# Mutating an antibody Fv against a DUF4258 domain-containing protein

The target is a DUF4258 domain-containing protein from unclassified Candidatus Saccharibacteria.

Target sequence: MKIVFSDHAAAQLKNRPRIKREMVLAAINAPDAATASYRNRTLYRKQFDGETLEVVTTTEDDKIIVVTEYFLEQT

Starting Fv (heavy chain H: and light chain L:, each numbered sequentially): VH: EVKLVESGGDLVKPGGSLKLSCAASGFTFSDYRMSWVRQTPDKRLEWVATISGSGSTTYYPDSVKGRFTISRDNAKNTLYLQMSSLKSEDTAMYYCARELGEGDDAFAYWGQGTTVTVSS VL: DIELTQSPSSLTVTAGEKVTMSCKSSQSLNGSYNALYPLTWYQQKPGQPPKLLIYWTDKRHSGVPDRFTGSGSGRDFTLTISSVQAEDLAVYYCQNILGDALTFGAGTKLELK

Backbone model:
Amino acid sequence: MKIVFSDHAAAQLKNRPRIKREMVLAAINAPDAATASYRNRTLYRKQFDGETLEVVTTTEDDKIIVVTEYFLEQT
Amino acid sequence: EVKLVESGGDLVKPGGSLKLSCAASGFTFSDYRMSWVRQTPDKRLEWVATISGSGSTTYYPDSVKGRFTISRDNAKNTLYLQMSSLKSEDTAMYYCARELGEGDDAFAYWGQGTTVTVSS
Amino acid sequence: DIELTQSPSSLTVTAGEKVTMSCKSSQSLNGSYNALYPLTWYQQKPGQPPKLLIYWTDKRHSGVPDRFTGSGSGRDFTLTISSVQAEDLAVYYCQNILGDALTFGAGTKLELK
């Protein structure tokens, strides 16, 4: 299944050097957790150096579309 | 140049049916989700339906679910809205809209609209 | 139901003035994604369809003048026009994804003296 980035998600990678494209792909391909959300979204979570990356995706037309990505705030 | 042209708006009686069309040009039609958004006489905007680029997935709000069917013919670059069991609250200007890019959920391109009036 | 509340409903200003308008979500959202994401602003001039101005809170669409600025977070979002021009006469709508629906605010009407 192809992984493509929304215009927003691609721009976020440029503006957030702590988040690498390979980390986003790793979270999708080998998540620590995956949760269904509204509008056919899936939230993938993966730990990197004690921080949790969350990647918001949707699946449509045999593609995984990366909607956005960010590190979760610490509690 | 992205161009969207709606047609098929008419005056219909409650309980009636109507099929709207939207002719698309200036982009690879099958690459994009397409949507219908309506503007009621009080100028409020309401999302009505969305269809995936291939046509395999459709989305509706509860207000029209079961009464409206969005479809597309990618060979003809045409989007459709089949409306049935029409009610007076369905009276609106109906716009055809395309998202900015896949997954952005922002309507970057709109047609001129076609008017549907539901009245006894 | 999830609603977006825009304020004021209308305002009248002189060309060159700074204008700020508000869009507020009516509902507390659960989860990190639902509470923090993005607001879209549209401009609709008389007799025209809506036009995309801002997406994802603060990103200007291609061709939108620098005088338009979007900002906000959580439930509270603003559109600012730094120096209003005559051609900015319009109704401005916000839009968000709240639950499974694309939801629009009722609009803010901008009038010029």
């Amino acid at each position: 299944m192809k992984i493509v980035f929304s215009d927003h998600a691609a721009a976020q990678l440029k503006n957030r050097p702590r988040i690498k494209r390979e980390m986003v792909l790793a979270a999708i391909n080998a998540p620590d957790a995956a949760t269904a959300s509204y509008r056919n979204r899936t939230l993938y979570r993966k730990q990197f150096d004690g921080e949790t990356l969350e990647v918001v995706t949707t699946t449509e037309d045999d593609k995984i579309i990366v909607v956005t990505e960010y590190f979760l705030e610490q509690t | 140049e992205v161009k969207l042209v709606e047609s098929g708006g008419d005056l219909v009686k409650p309980g009636g049916s109507l099929k709207l069309s939207c002719a698309a040009s200036g982009f690879t039609f099958s690459d994009y989700r397409m949507s219908w958004v309506r503007q009621t006489p009080d100028k409020r905007l309401e999302w009505v339906a969305t269809i995936s680029g291939s046509g395999s997935t459709t989305y509706y709000p509860d207000s029209v679910k079961g009464r409206f069917t969005i479809s597309r013919d990618n060979a003809k670059n045409t989007l459709y809205l089949q409306m049935s069991s029409l009610k007076s609250e369905d009276t609106a200007m109906y716009y055809c809209a395309r998202e900015l890019g896949e997954g952005d959920d922002a309507f970057a391109y709109w047609g001129q609209g076609t008017t549907v009036t539901v009245s006894s | 139901d999830i609603e977006l509340t825009q304020s004021p409903s209308s305002l009248t200003v002189t060309a060159g003035e700074k204008v700020t308008m508000s869009c507020k979500s009516s509902q507390s959202l659960n989860g990190s994604y639902n509470a923090l994401y993005p607001l879209t602003w549209y401009q609709q001039k008389p007799g025209q369809p809506p036009k995309l101005l801002i997406y994802w809170t603060d990103k200007r669409h291609s061709g939108v003048p620098d005088r338009f600025t979007g900002s906000g977070s959580g439930r509270d979002f603003t559109l600012t026009i730094s120096s209003v021009q005559a051609e900015d006469l319009a109704v401005y709508y916000c839009q968000n994804i709240l639950g499974d629906a694309l939801t629009f605010g009722a609009g803010t009407k901008l009038e010029l003296k």

All structures and binding effects here come from computation, not measurement.

## L:L36D

L:Leu36, in CDR-L1, has no stable contact with the target, whose residues appear here without a prefix. Replacing it with aspartate is computed to be favorable.

L:Asp36 forms a salt bridge with Arg16, hydrogen-bonds to Gln12 and Thr68, and packs against Thr68. Nearby, L:Ser32 and L:Asn34 pick up Tyr70. A carboxylate probably suits this polar patch better than leucine does. This variant becomes the reference, the design that subsequent mutations build on.

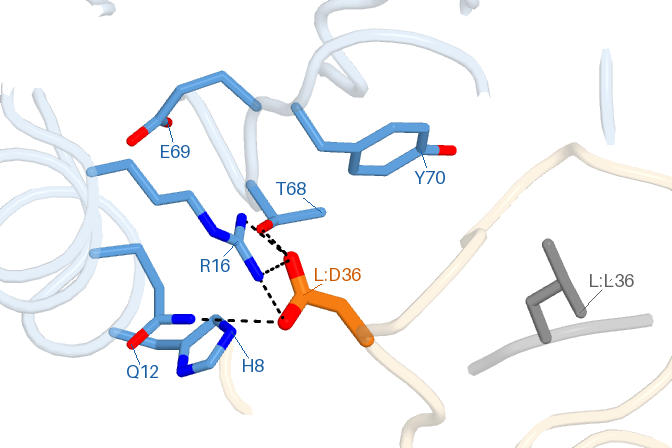
L:L36D near His8, Gln12, Arg16 and Thr68, with the old side chain gray, the new one orange and target residues blue. Each close-up shows one of several predicted models, with close polar atoms joined by dashes; the text goes by what most predictions agree on, which may be fewer bonds.

## L:P38V

L:Pro38, also in CDR-L1, makes no lasting target contact. Valine here is computed to be unfavorable, so proline stays.

The valine finds no partner either, and L:Asp36 loses its packing on Thr68. Proline restricts the backbone and may help position the loop.

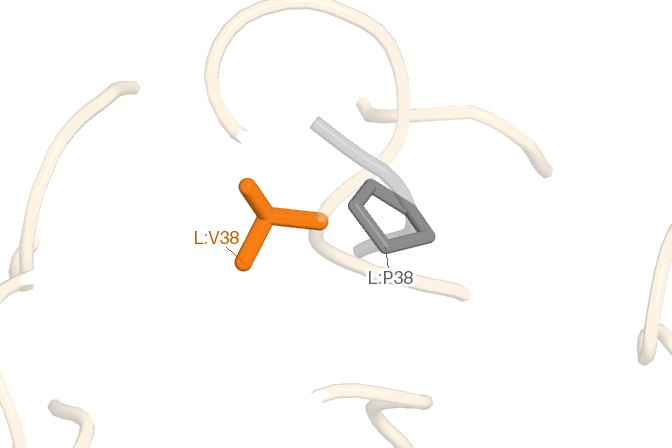
L:P38V, with no target residue close enough to show.

## L:Y33D

In the reference, L:Tyr33 hydrogen-bonds to Arg41 and rests on Val56. The computed effect of aspartate is neutral, and it is not kept.

L:Asp33 gives up both contacts and sits near the like-charged Glu73. The contacts don't explain why this costs so little.

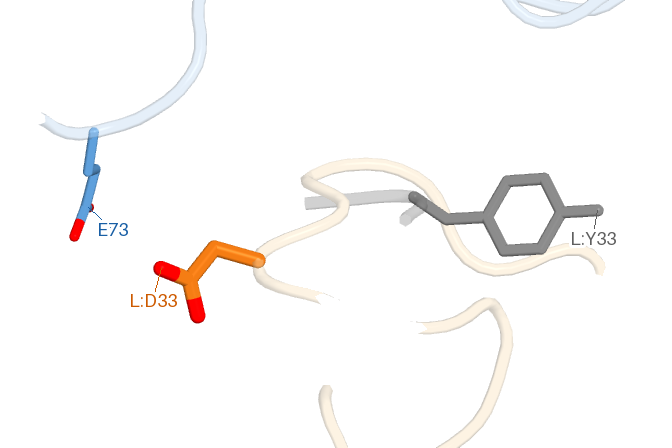
L:Y33D beside Glu73.

## H:E102Y

H:Glu102, in CDR-H3, pairs with Lys63 and lies against Ile65. Tyrosine is computed to make little difference, leaving the reference unchanged.

The salt bridge goes, but the ring packs on Glu60 and Ile65 and hydrogen-bonds to Glu60, which may compensate.

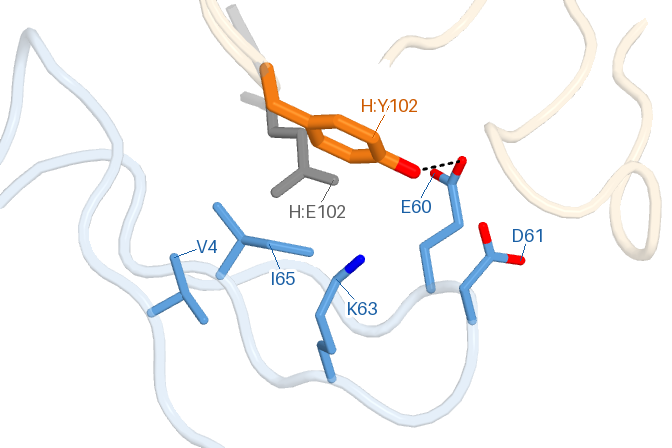
H:E102Y among Glu60, Lys63 and Ile65.

## H:E102D

This mutation shortens the same glutamate, the partner of Lys63 and Ile65, by one carbon. It is computed to be neutral and is set aside.

Aspartate keeps both contacts, though it lies near the negative Glu60. Either acid apparently reaches the lysine.

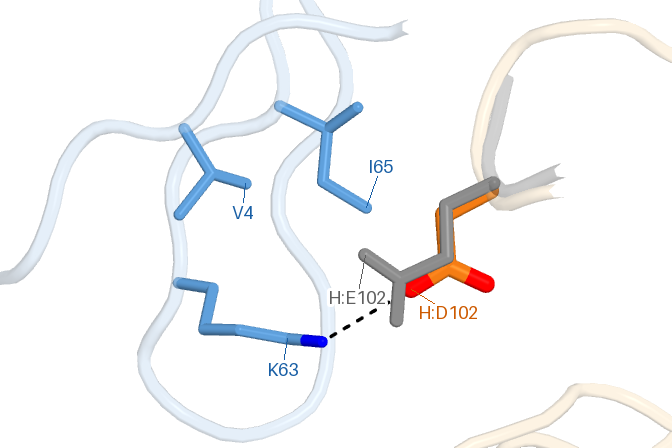
H:E102D with Val4, Lys63 and Ile65.

## H:D105Y

H:Asp105, in CDR-H3, makes salt bridges to both Arg39 and Arg41. The swap to tyrosine is computed to be favorable and joins the reference.

Both bridges disappear, and the ring packs on Val67. H:Leu100 and H:Asp104 gain contacts with Asp7, while L:Tyr33 loses Arg41 and Val56. Covering a hydrophobic strand residue may be worth more than the ion pairs, since charged groups pay to shed their water.

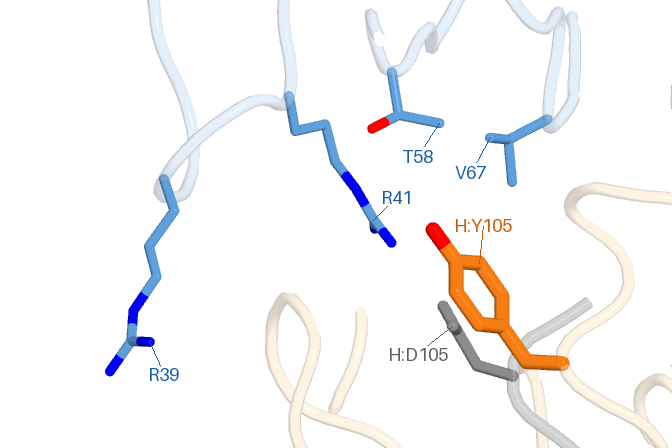
H:D105Y among Arg39, Arg41, Thr58 and Val67.

## L:N34V

L:Asn34 leans on Tyr70 and hydrogen-bonds to the backbone of Phe71. With valine, computed binding is about the same, so asparagine remains.

Valine cannot make the hydrogen bond but still packs on Tyr70, suggesting that the bond adds little.

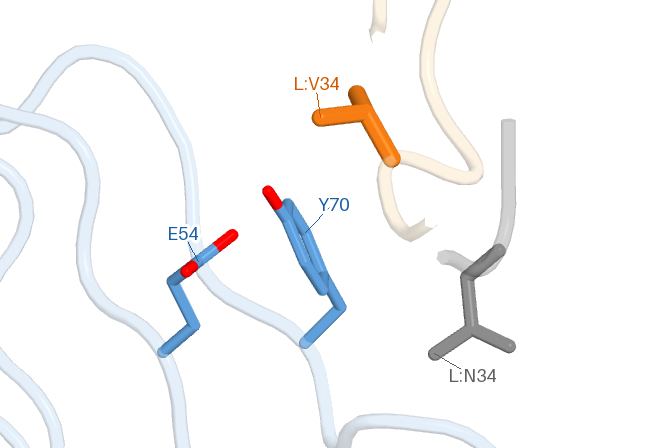
L:N34V near Glu54 and Tyr70.

## H:E102Y with H:Tyr105 present

H:Glu102 still contacts Lys63 and Ile65, and now sits near Glu60. In this background, tyrosine is computed to be unfavorable and is dropped.

The ring touches only Ile65, and H:Leu100 loses Asp7. Unlike before, no Glu60 contact replaces the salt bridge, which could explain the different outcome.

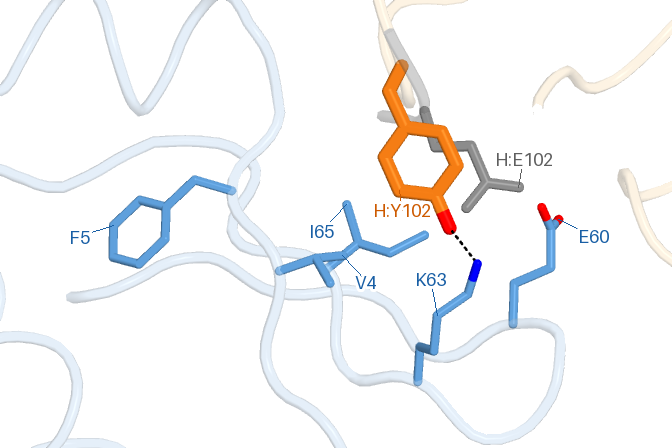
H:E102Y near Phe5, Glu60, Lys63 and Ile65.

## L:D36I

L:Asp36 holds Arg16 through a salt bridge and Thr68 through a hydrogen bond and packing. The isoleucine variant is computed to be unfavorable, so aspartate stays.

Isoleucine only grazes Tyr70, and L:Lys59 loses its hydrogen bond to His8. New backbone bonds from CDR-L3 to Arg41 apparently fail to offset the lost polar contacts.

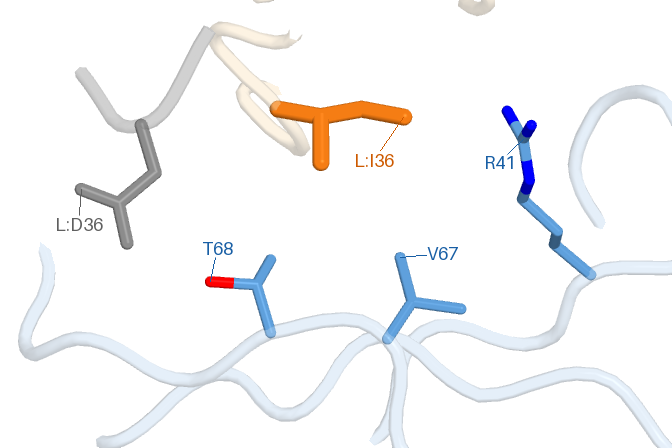
L:D36I with Arg41, Val67 and Thr68.

## H:E102D with H:Tyr105 present

The glutamate between Glu60, Lys63 and Ile65 again becomes aspartate. Once more the computed result is neutral, and the reference stands.

Aspartate loses the Ile65 packing but retains the Lys63 salt bridge, probably the more useful contact.

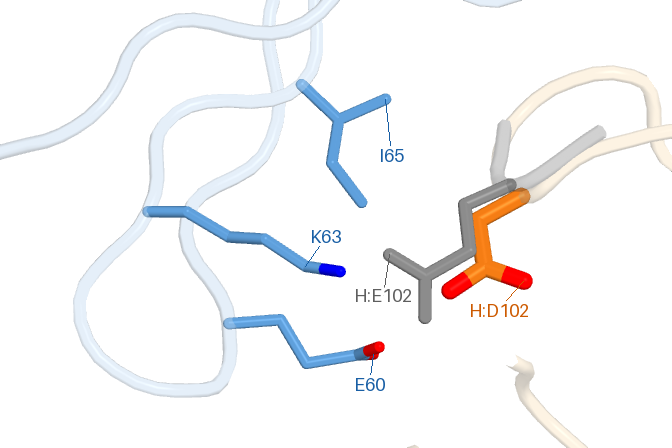
H:E102D beside Glu60, Lys63 and Ile65.

## H:S54G

H:Ser54, in CDR-H2, packs on Asp61 and hydrogen-bonds to it through both backbone and side chain. Removing that side chain is computed to be favorable, and glycine is carried forward.

H:Gly54 keeps the backbone bond. H:Ser56 adds two backbone-mediated bonds to Asp61, and framework H:Trp47 meets Arg39. Glycine likely lets the loop wrap more closely around the aspartate.

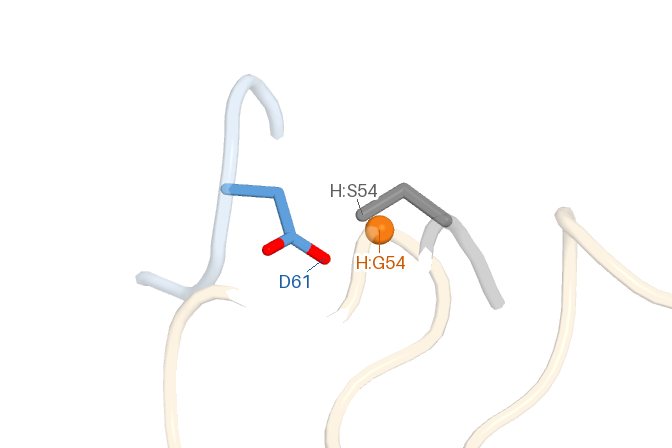
H:S54G next to Asp61.

## H:G54R

H:Gly54 touches Asp61 through its backbone alone. Arginine in its place is computed to be unfavorable and is not adopted.

It keeps the backbone bond and packs on Asp61, but forms no salt bridge despite the opposite charge. H:Asp31 also loses its backbone bond to Lys63. As with serine, a side chain here may hinder the loop's fit.

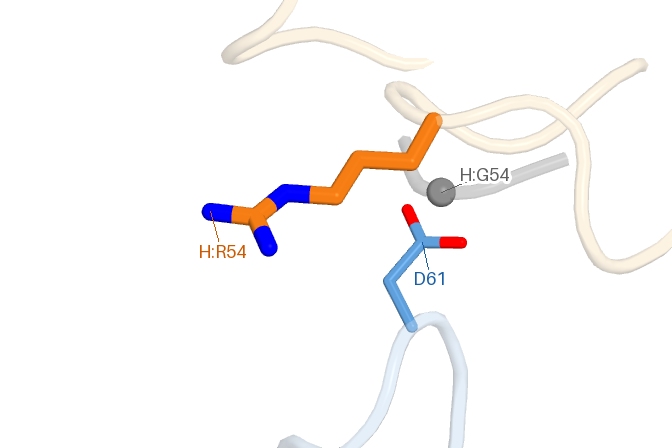
H:G54R next to Asp61.

## L:D36I with H:Gly54 present

L:Asp36 now hydrogen-bonds to His8, Gln12 and Thr68, alongside its Arg16 salt bridge. This time isoleucine is computed to be roughly neutral, and the reference keeps aspartate.

The polar bonds vanish, but isoleucine packs on Arg16, and H:Tyr59 and H:Tyr105 gain contacts with Asn40 and Arg39, respectively. These may cushion the loss, so aspartate's advantage seems to depend on context.

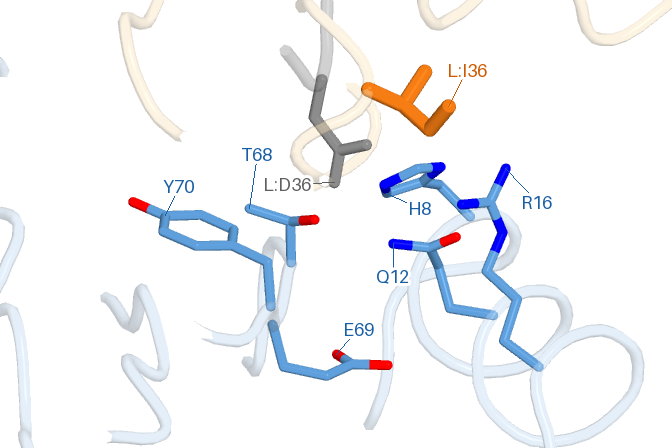
L:D36I near His8, Gln12, Arg16 and Thr68.

## H:Y32G

H:Tyr32, in CDR-H1, has no persistent contact with the target. Glycine is computed to be strongly unfavorable, so the tyrosine is retained.

Glycine makes no contact either, while L:Tyr55 loses its packing on His8 and L:Lys59 its packing on Ala11. These changes hardly explain so large an effect. The ring may support the binding loops from within the antibody.

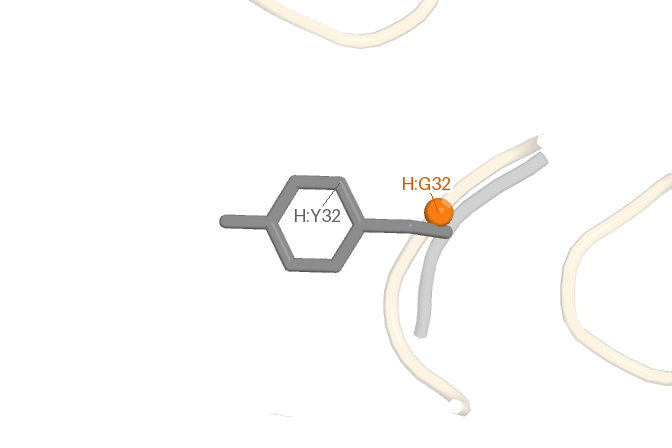
H:Y32G, with no target residue within drawing range.

## H:Y59F

H:Tyr59, in CDR-H2, packs against Arg39, Asn40 and Glu60 and hydrogen-bonds to Glu60. Phenylalanine, which lacks only the hydroxyl, is computed to be unfavorable and is left out.

The ring stays on Arg39 and Asn40 but loses Glu60 entirely, and H:Tyr105 loses a hydrogen bond to Arg41. The hydroxyl probably anchors this part of the interface.

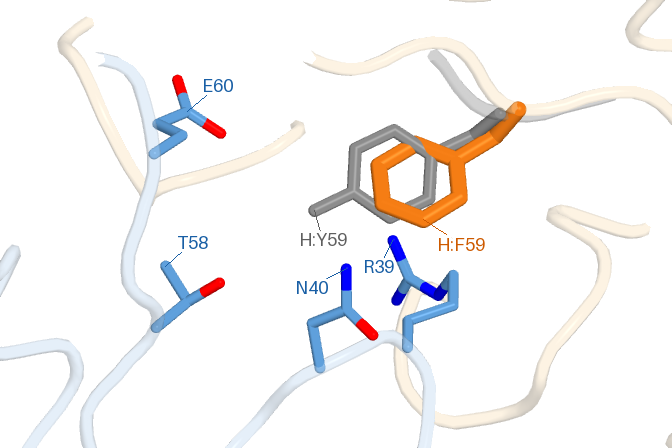
H:Y59F among Arg39, Asn40, Thr58 and Glu60.

## The design with L:L36D, H:D105Y and H:S54G

The best design carries these three mutations. It is computed to be far more favorable than the start, with moderate confidence in the modelled interface.

Final sequence: VH: EVKLVESGGDLVKPGGSLKLSCAASGFTFSDYRMSWVRQTPDKRLEWVATISGGGSTTYYPDSVKGRFTISRDNAKNTLYLQMSSLKSEDTAMYYCARELGEGDYAFAYWGQGTTVTVSS VL: DIELTQSPSSLTVTAGEKVTMSCKSSQSLNGSYNADYPLTWYQQKPGQPPKLLIYWTDKRHSGVPDRFTGSGSGRDFTLTISSVQAEDLAVYYCQNILGDALTFGAGTKLELK

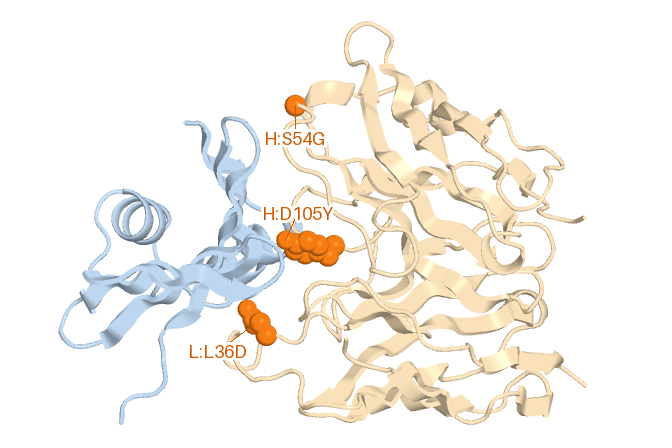
The final complex, with the target pale blue, the binder pale orange and the mutated side chains as orange spheres.

## What the predictions favor against this target

Around target Glu60 and Asp61, the predictions favor hydrogen-bond donors on a compact loop: glycine at H:54, flanked by H:Ser52, H:Gly53 and H:Ser56, plus the hydroxyl of H:Tyr59. H:Arg33 also pairs with Glu60, though it is not varied here. Lys63 accepts either acid at H:102.

On the Arg41 and Val67 surface, tyrosine at H:105 is preferred to aspartate. The polar patch of Gln12, Arg16 and Thr68 suits aspartate at L:36, although isoleucine matches it in one background. L:33 and L:34 each tolerate the one substitution tried.

The predictions argue against arginine at H:54, phenylalanine at H:59, and tyrosine at H:102 once H:Tyr105 is present. They also favor keeping L:Pro38 and especially H:Tyr32, which appear to matter without any stable contact with the target.